# A helical minibinder on the strands of BimA

A surface built from strands rich in alanine, glycine, valine and leucine poses a particular problem of recognition. It offers few charged or polar side chains to pair with, and much of its hydrogen-bonding capacity lies in the backbone. Such is the site considered here on Burkholderia intracellular motility A (BimA), from Burkholderiaceae, whose partner is a 72-residue minibinder with two helices. All structures and binding effects described here are predicted by computation, and none has been measured in a laboratory.

Target sequence: MSDRAQTVSVGAAGSERQITNVAAGTQDTDMVNVNQLNDAVSSANSYTDQQVGAMQGAVNGVARNAYSGIAAATAMAMVPNIDQDKTMSVGVGGASYQGYAAAAVAVNLRVTQNLVLKAGAGTSRNGTVYGANASYRW

Starting binder: DNLSEEERMTLRAFKIALNIMISIIEALIKMLKEKIKHDDGDKKKERKKLIKRLQKYLAIFQGWRAIVNALL

The predicted pose of the binder on its target:
């Protein structure tokens, strides 16, 4: 006789009993067997591995985009400014970061003796950066 | 015609740089043309001279852009 109303006790503490030949449960209040539990755990593990793999792929994608941006920005930084006695120039720069090569181009224009404009862009496999500046000298 | 990936990357960067510079020059010309409406004789003359120089440079950059587009 169980201590709890509306319950069945199969054994006692330290003297537990197994129930064998349990068919797979199909309804909400059925018992489940060990095969069903193993299947559920296997499915949960498979889903988890799939999600972790997808997240690792996303993280790697972000890293590749960041490496491309860094390489492109570095290439832009390597493009020289215009000499004082010139009106126009075009410059090319290159860089590599974490195996990502980048090329950059900038153009300079001396608008007046005191005012120089620069515009440039850098490209790498997974990204493009661009920018401009103005420089006033006196 | 048969460009390497490095060459394509460089030309695309050049095209972007040219487009930015062209846009800046166009904006400067527009602003100078508005300021001329309120200038007196000496300032007006100087700004007209600057507009002419900027128009010359604009044409040069537009020419380079056309060449880059033809190569891509």
């Amino acid at each position: 006789m169980s201590d709890r109303a509306q319950t069945v006790s199969v054994g006692a503490a330290g003297s537990e009993r197994q129930i064998t030949n349990v068919a797979a449960g199909t309804q909400d209040t059925d018992m489940v067997n060990v095969n069903q539990l193993n299947d559920a755990v296997s499915s949960a593990n498979s889903y988890t591995d799939q999600q972790v793999g997808a997240m690792q792929g996303a993280v790697n994608g972000v890293a590749r985009n960041a490496y491309s941006g860094i390489a492109a920005a570095t290439a832009m930084a390597m493009v020289p400014n215009i000499d004082q006695d010139k009106t126009m120039s075009v410059g090319v720069g290159g860089a590599s970061y974490q195996g990502y090569a980048a090329a950059a181009v900038a153009v300079n224009l001396r608008v007046t003796q005191n005012l120089v404009l620069k515009a440039g862009a850098g490209t790498s496999r997974n990204g493009t950066v661009y920018g401009a500046n103005a420089s006033y000298r006196w | 015609d048969n460009l390497s990936e490095e060459e394509r990357m460089t030309l695309r960067a050049f095209k972007i740089a040219l487009n930015i510079m062209i846009s800046i020059i166009e904006a400067l010309i527009k602003m100078l043309k508005e300021k001329i409406k309120h200038d007196d004789g000496d300032k007006k003359k100087e700004r007209k001279k600057l507009i002419k120089r900027l128009q010359k440079y604009l044409a040069i950059f537009q020419g380079w852009r056309a060449i880059v587009n033809a190569l891509l």

In the starting model, binder helix 1 presents Met9, Ala13, Phe14, Ile16, Ala17, Ile20, Met21 and Ile25 to the target's strands. Helix 2 brings Arg53, Leu54, Tyr57, Ile60 and Phe61 to a neighbouring patch around target Met88, Leu109 and Val111. Each round applies its edits to the binder that is the best design so far and is judged against it.

## Positions away from the contact surface

Round 1 makes p.Lys35Ala, p.Asp40Gly and p.Arg47Asn, a set predicted to be beneficial. These residues lie in helix 1, the loop and helix 2, respectively, and none holds a lasting contact with the target before or after. Three charged side chains disappear, but the contacts do not explain the gain. All three edits are carried forward.

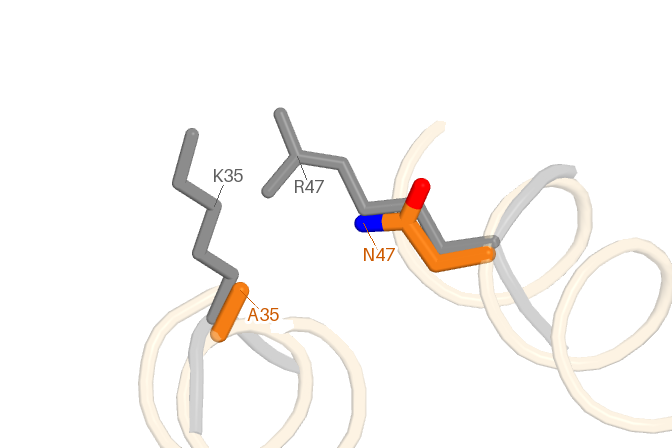
The edits p.Lys35Ala and p.Arg47Asn, with old side chains in gray and new ones in orange; target residues, blue in close-ups, are too distant to appear here. Only one of the repeated predictions is pictured each time, with dashes for its possible hydrogen bonds; only those that persist from model to model count as bonds in the text.

## The contact face of helix 1 and its surroundings

Round 2 combines p.Phe14Ile, p.Ile16Phe, p.Ala17Leu and p.Leu28Thr, and the variant underperforms badly in silico. Beforehand, binder Phe14 covers target Val90, Val105 and Val107, Ile16 meets target Ala121 and Tyr130, Ala17 rests on target Gly120, and Leu28 grazes target Leu117. Afterwards the binder cannot be placed reliably. An alanine facing a glycine lets two backbones approach closely, so leucine may wedge them apart, although the other edits could also be responsible.

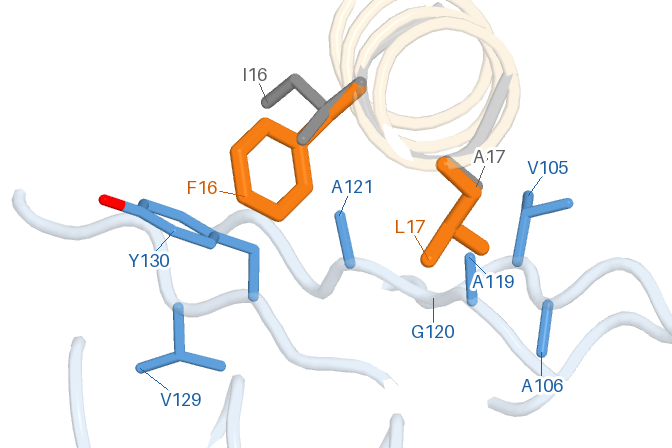
The edits p.Ala17Leu and p.Ile16Phe, overlaid on the earlier pose near target Gly120, Ala121 and Tyr130.

In round 3, p.Ile25Val with p.Ile67Gly comes out ahead in the prediction. Binder Ile25 lies against target Leu109, which the shorter valine only brushes, while position 67 in helix 2 has no persistent target contact in either form. Elsewhere, binder Trp64 gains a contact with target Val90. A small settling of the helices may bring the indole onto this nonpolar surface, but neither edit can be credited alone. Both are kept.

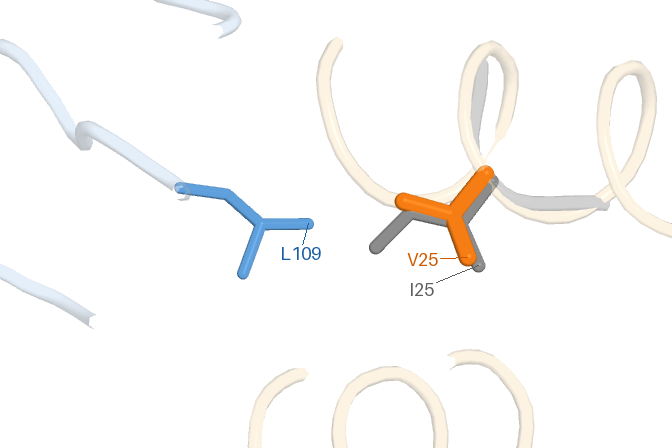
The edit p.Ile25Val beside target Leu109.

Round 4 introduces p.Ile16Tyr, p.Ile20Val, p.Ile24Lys and p.Arg53Leu, together predicted to be strongly deleterious. Binder Ile16 and Ile20 both touch target Tyr130, Ile24 skims target Leu117 and Ala132, and Arg53 hydrogen-bonds to the backbone of target Val111. The variant has no dependable bound arrangement. Placing a lysine charge beside nonpolar residues and removing arginine's hydrogen-bond donors are both plausible costs.

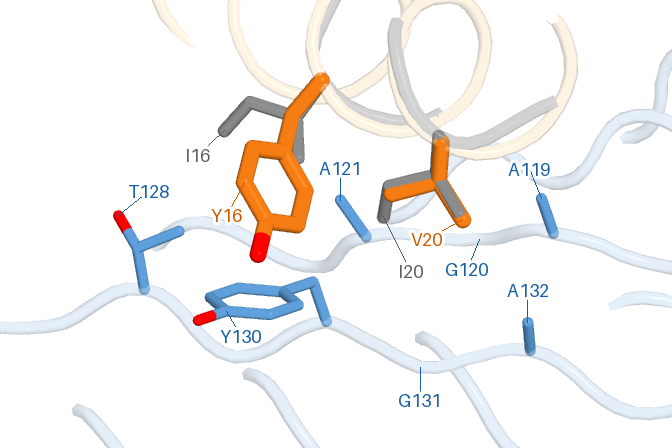
The edits p.Ile20Val and p.Ile16Tyr, superimposed on the earlier pose by target Ala119, Ala121 and Tyr130.

With p.Ala13Phe and p.Ile20Val, round 5 is far inferior by the score. Binder Ala13 nestles among target Ala104, Val105 and Ala121, and Ile20 spans target Ala119 and Tyr130. The edited binder's position is uncertain. A phenyl ring probably does not fit where a methyl group sat, and valine may also cover the tyrosine less well.

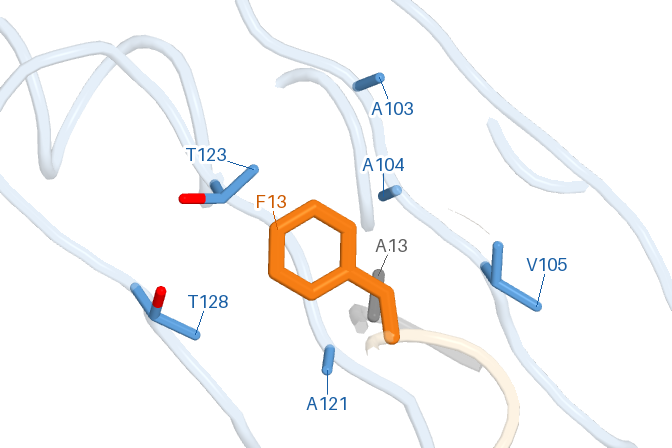
The edit p.Ala13Phe among target Ala104, Val105 and Ala121.

## Helix 1 from Met9 to Met21, with its neighbours

Round 6 brings p.Met9Glu, p.Ala17Thr and p.Met21Ile, and falls far behind in the prediction. Binder Met9 lies over target Ala102, Ala103 and Ser124, with a backbone hydrogen bond to Thr123. A turn beyond Ala17, binder Met21 bridges two target strands, from Val107 to Leu109 and from Leu117 to Ala119. No convincing complex emerges after the edits. Glutamate may be costly to desolvate here, and branched isoleucine may lack methionine's flexible reach.

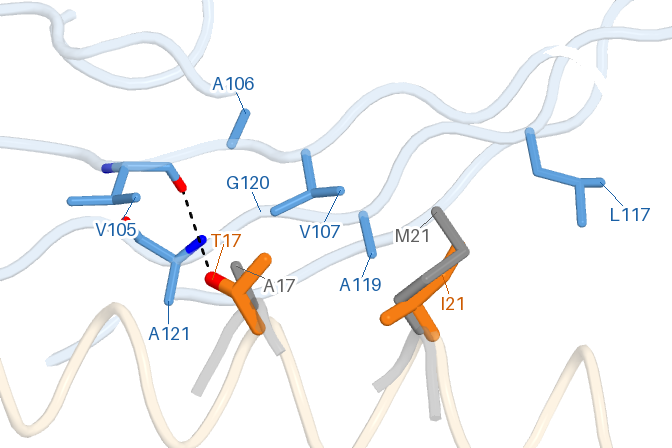
The edits p.Ala17Thr and p.Met21Ile facing target Val107, Leu117, Ala119 and Gly120.

The edits of round 7, p.Met9Phe, p.Leu54Trp and p.Trp64Met, are predicted to be very harmful. Besides the Met9 site, they alter two helix 2 contacts: Leu54 with target Val111, and Trp64 with target Met88 and Val90. The variant's new contacts cannot be assigned with confidence. All three replacements are hydrophobic, which suggests that shape matters as well as nonpolar character.

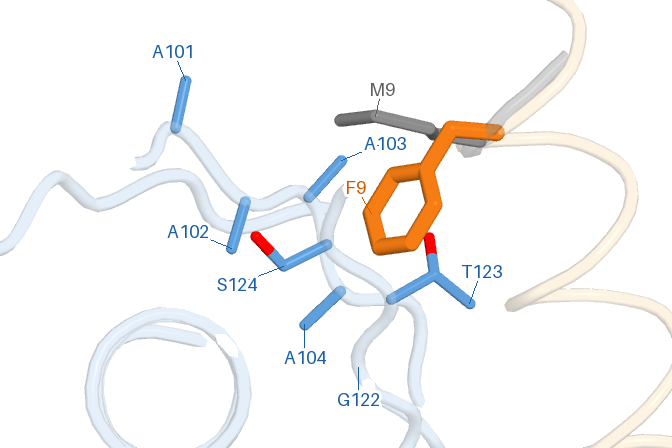
The edit p.Met9Phe, laid onto the earlier pose near target Ala102, Ala103, Thr123 and Ser124.

Round 8 tests p.Met9Phe, p.Ala17Thr and p.Glu26Lys, and underperforms in silico. Binder Phe9 keeps the backbone hydrogen bond to target Thr123 and the contact with Ser124, but trades target Ala102 and Ala103 for Arg125. Binder Thr17 still meets target Gly120, adds Ala106, Val107 and Ala119, and hydrogen-bonds to the backbones of target Val105 and Ala121. Binder position 26 stays out of steady contact.

Meanwhile, binder Phe14, Met21 and Ile60 lose target Val107, Asn108 and Met88, respectively, so the new bonds may come at the expense of packing elsewhere. Because this variant still has a defined placement, neither Thr17 nor Phe9 seems sufficient to explain the larger losses in rounds 6 and 7.

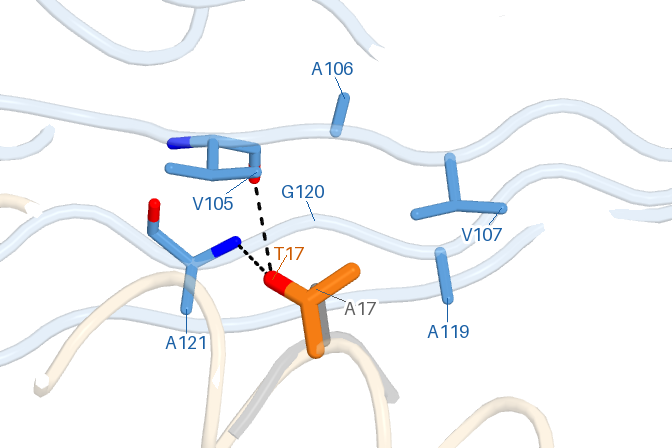
The edit p.Ala17Thr with target Val105, Gly120 and Ala121.

Round 9, comprising p.Ala13Leu, p.Ile16Gly and p.Leu50Glu, is greatly inferior by the score. The original binder residues meet the target around Val105, Tyr130 and Val111, respectively, whereas the variant finds no clear seat. Each edit has a possible cost: leucine crowds a tight spot, glycine removes a side chain and favors helices less, and glutamate sets a charge against a valine.

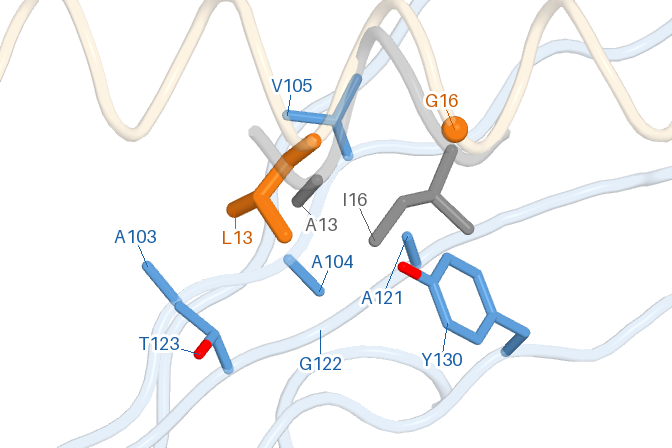
The edits p.Ala13Leu and p.Ile16Gly near target Val105, Ala121 and Tyr130.

In round 10, the pair p.Ile16Arg and p.Ile20Arg is predicted to be severely deleterious. The two isoleucines form a nonpolar ridge against target Ala119, Ala121 and Tyr130, and with arginines the binding geometry is unresolved. Arginine can stack on tyrosine, but this patch has no acidic partner, so burying two positive charges is probably too costly.

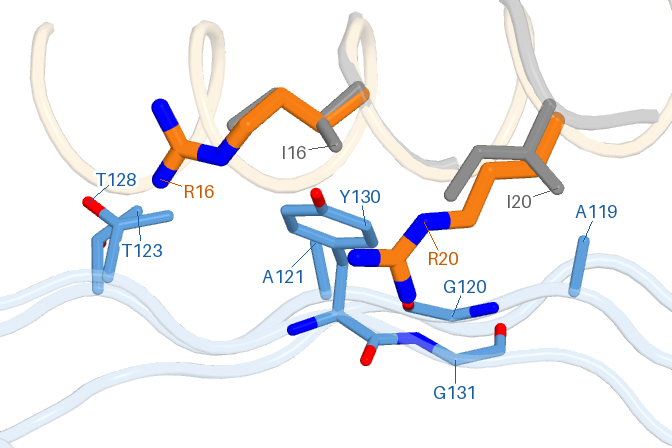
The edits p.Ile20Arg and p.Ile16Arg, overlaid on the earlier pose at target Ala119, Ala121 and Tyr130.

Round 11 applies p.Thr10Ser, p.Ala13Phe and p.Ala17Glu, and comes out far behind in the prediction. Binder Thr10 only skirts target Val92, Ala103, Val105 and Thr123, while the two alanines sit directly on the strands. The variant yields no trustworthy complex. Bulk at position 13 and a carboxylate over target Gly120 seem likelier causes than the conservative change to serine.

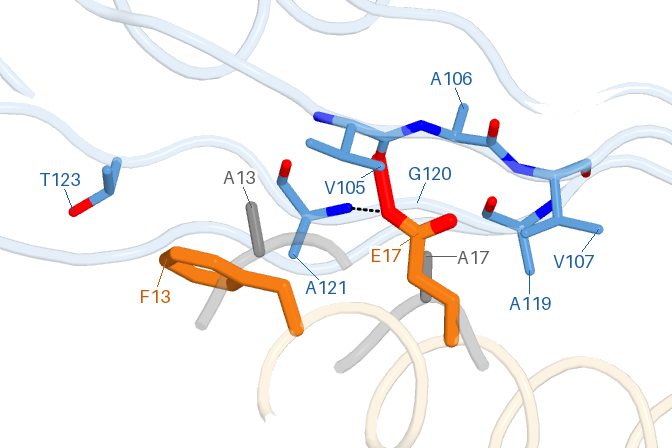
The edits p.Ala17Glu and p.Ala13Phe opposite target Val105, Gly120 and Ala121.

Round 12 joins p.Ala13Phe to p.Met21Trp and p.Arg53Met, and underperforms by a wide margin in silico. A rigid indole replaces the methionine that reaches between target Val107 and Leu117, and position 53 loses the group able to hydrogen-bond to target Val111. The model cannot settle on a placement. Every variant with Phe13 shares that fate, which points to crowding, though the edit is never tested alone.

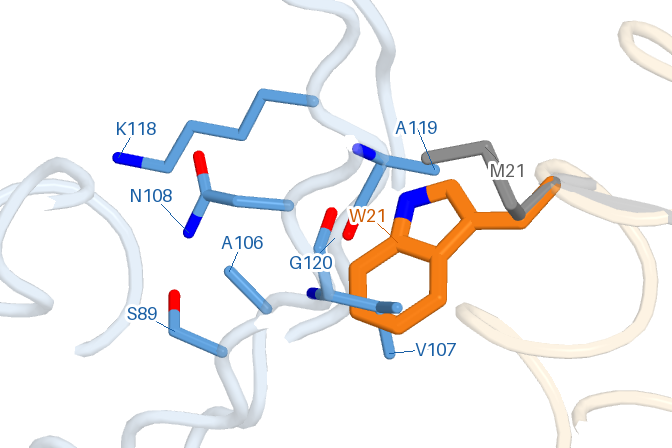
The edit p.Met21Trp, set on the earlier pose by target Val107, Asn108, Lys118 and Ala119.

For round 13, p.Met9Ile and p.Ile16Thr are predicted to be harmful. Binder Ile9 touches target Thr123 but lacks the backbone hydrogen bond and methionine's contacts with target Ala102, Ala103 and Ser124. Binder Thr16 still meets target Ala121 and Tyr130, with a smaller and more polar side chain, and binder Ala13 loses target Ala104. This end of the helix appears less well seated.

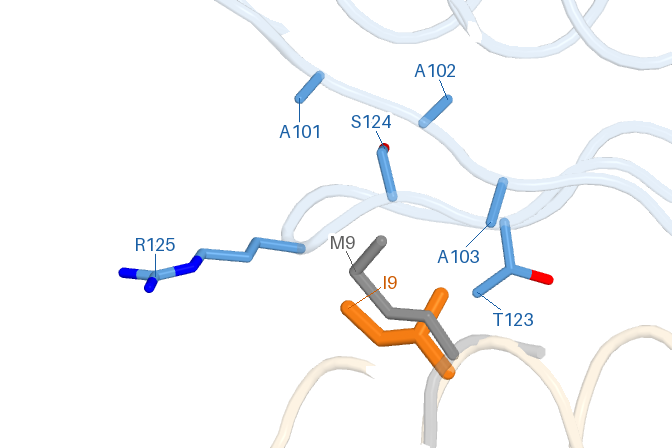
The edit p.Met9Ile near target Ala103, Thr123 and Ser124.

## The aromatic side of the interface and adjoining positions

Round 14 makes p.Phe14Ile, p.Ala17Phe, p.Arg53Gln and p.Tyr57Met, with a result far inferior by the score. It removes the Phe14 ring from the target's valines and the Tyr57 ring from target Thr87, Met88 and Leu109. It also shortens the hydrogen-bond donor to target Val111 and puts a ring opposite target Gly120. No credible docking remains, possibly through a combination of crowding and lost coverage.

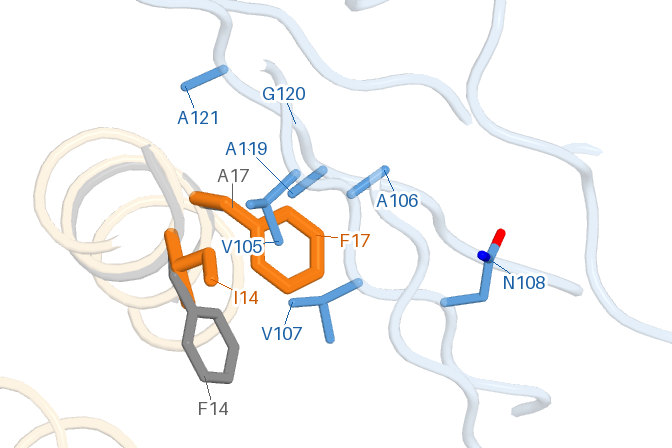
The edits p.Ala17Phe and p.Phe14Ile, superimposed on the earlier pose near target Val105, Val107 and Gly120.

In round 15, p.Met9Phe, p.Ala17Leu and p.Tyr57Val are predicted to be highly deleterious. The former contacts around target Ser124, Gly120 and Met88 give way to an ill-defined interface. Since Phe9 is compatible with a defined complex in round 8, suspicion falls more on leucine's bulk at position 17 or valine's short reach at position 57.

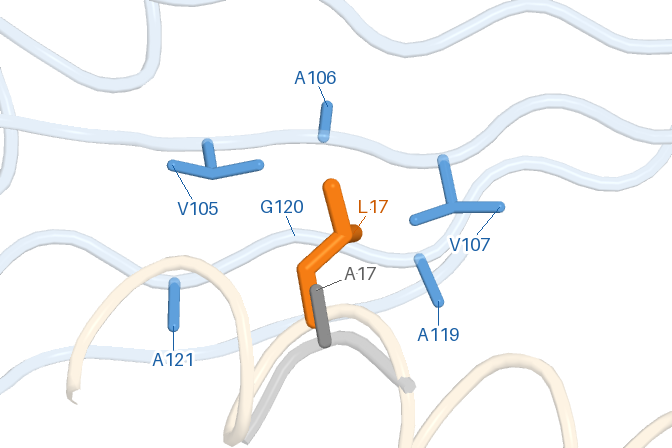
The edit p.Ala17Leu, laid onto the earlier pose against target Val105, Ala119 and Gly120.

Round 16 pairs p.Phe14Tyr with p.Leu54Met and is predicted to be neutral. Binder Tyr14 covers target Val90, Val105 and Val107 as phenylalanine does, and Met54 takes over leucine's contact with target Val111. Keeping a ring at one site and a medium-sized nonpolar chain at the other apparently preserves the fit. The edits are not adopted, and the round 3 design remains the best design so far.

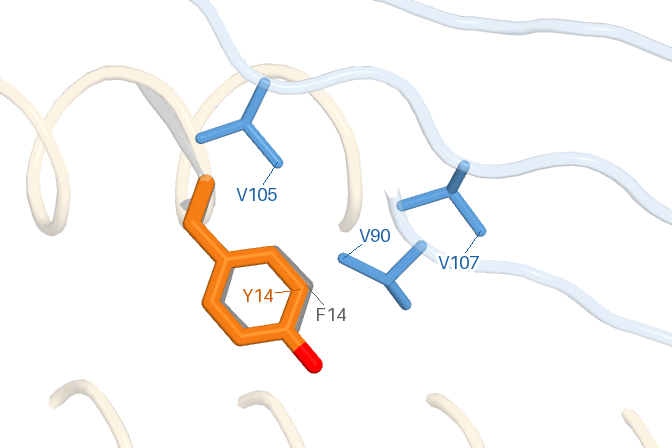
The edit p.Phe14Tyr over target Val90, Val105 and Val107.

With p.Glu6Thr, p.Ala27Gly, p.Ile36Val and p.Phe61Met, round 17 outperforms the best design so far in silico. The first three positions, all in helix 1, have no sustained target contact before or after. Binder Phe61 touches target Met88, Val107 and Leu109, of which Met61 retains only Leu109. Binder Tyr57 now lies against target Arg110 and hydrogen-bonds to its backbone, while binder Met21 loses target Asn108. The flexible Met61 may give the nearby tyrosine room to shift, but its effect is not separated from those of the other edits. All four are kept.

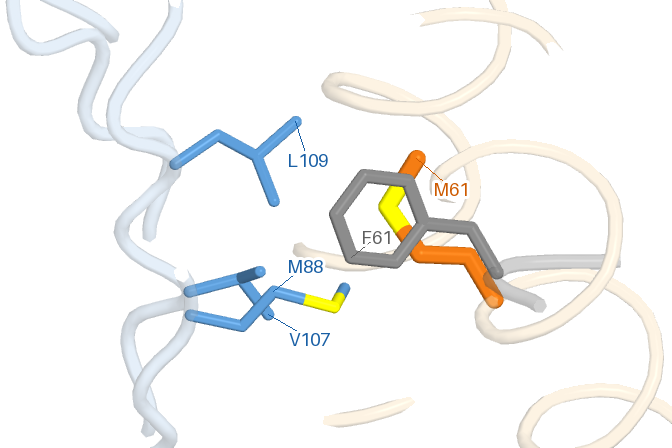
The edit p.Phe61Met beside target Met88, Val107 and Leu109.

## The interface as a whole

The best design overall carries the edits of rounds 1, 3 and 17. It is far superior to the starting binder by the score, and its interface is predicted with confidence.

Final binder: DNLSETERMTLRAFKIALNIMISIVEGLIKMLKEAVKHDGGDKKKENKKLIKRLQKYLAIMQGWRAGVNALL

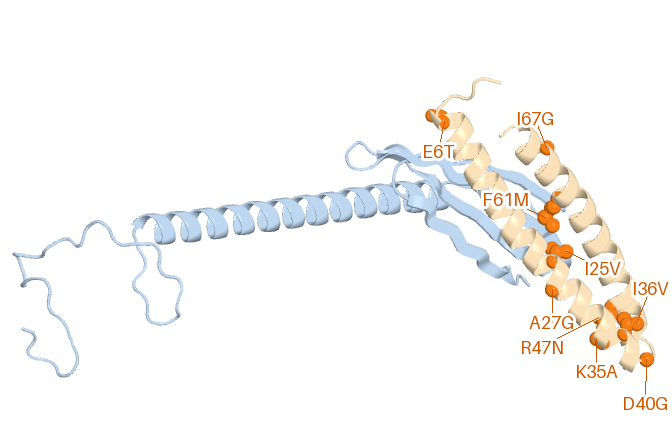
The final complex, with the target in pale blue, the binder in pale orange and side chains that differ from the start as orange spheres.

Against this target, the predictions favor a closely seated, nonpolar face on binder helix 1. That means alanines at positions 13 and 17, isoleucines at 16 and 20 beside target Tyr130, flexible methionines at 9 and 21, and phenylalanine or tyrosine at 14 over the target's valines. On helix 2, they favor Leu50 and a leucine or methionine at 54 against target Val111, with binder Ile60, Met61 and Trp64 together covering target Met88, Val90 and Leu109. Binder Arg53 and Tyr57 supply hydrogen bonds to the target backbone.

The predictions disfavor variants with bulk at binder positions 13 or 17, new charges on the nonpolar face, or extra hydrogen bonds accompanied by lost packing, although these lessons all come from edits made in groups. The favored changes leave the central contact residues of helix 1 intact and adjust their surroundings.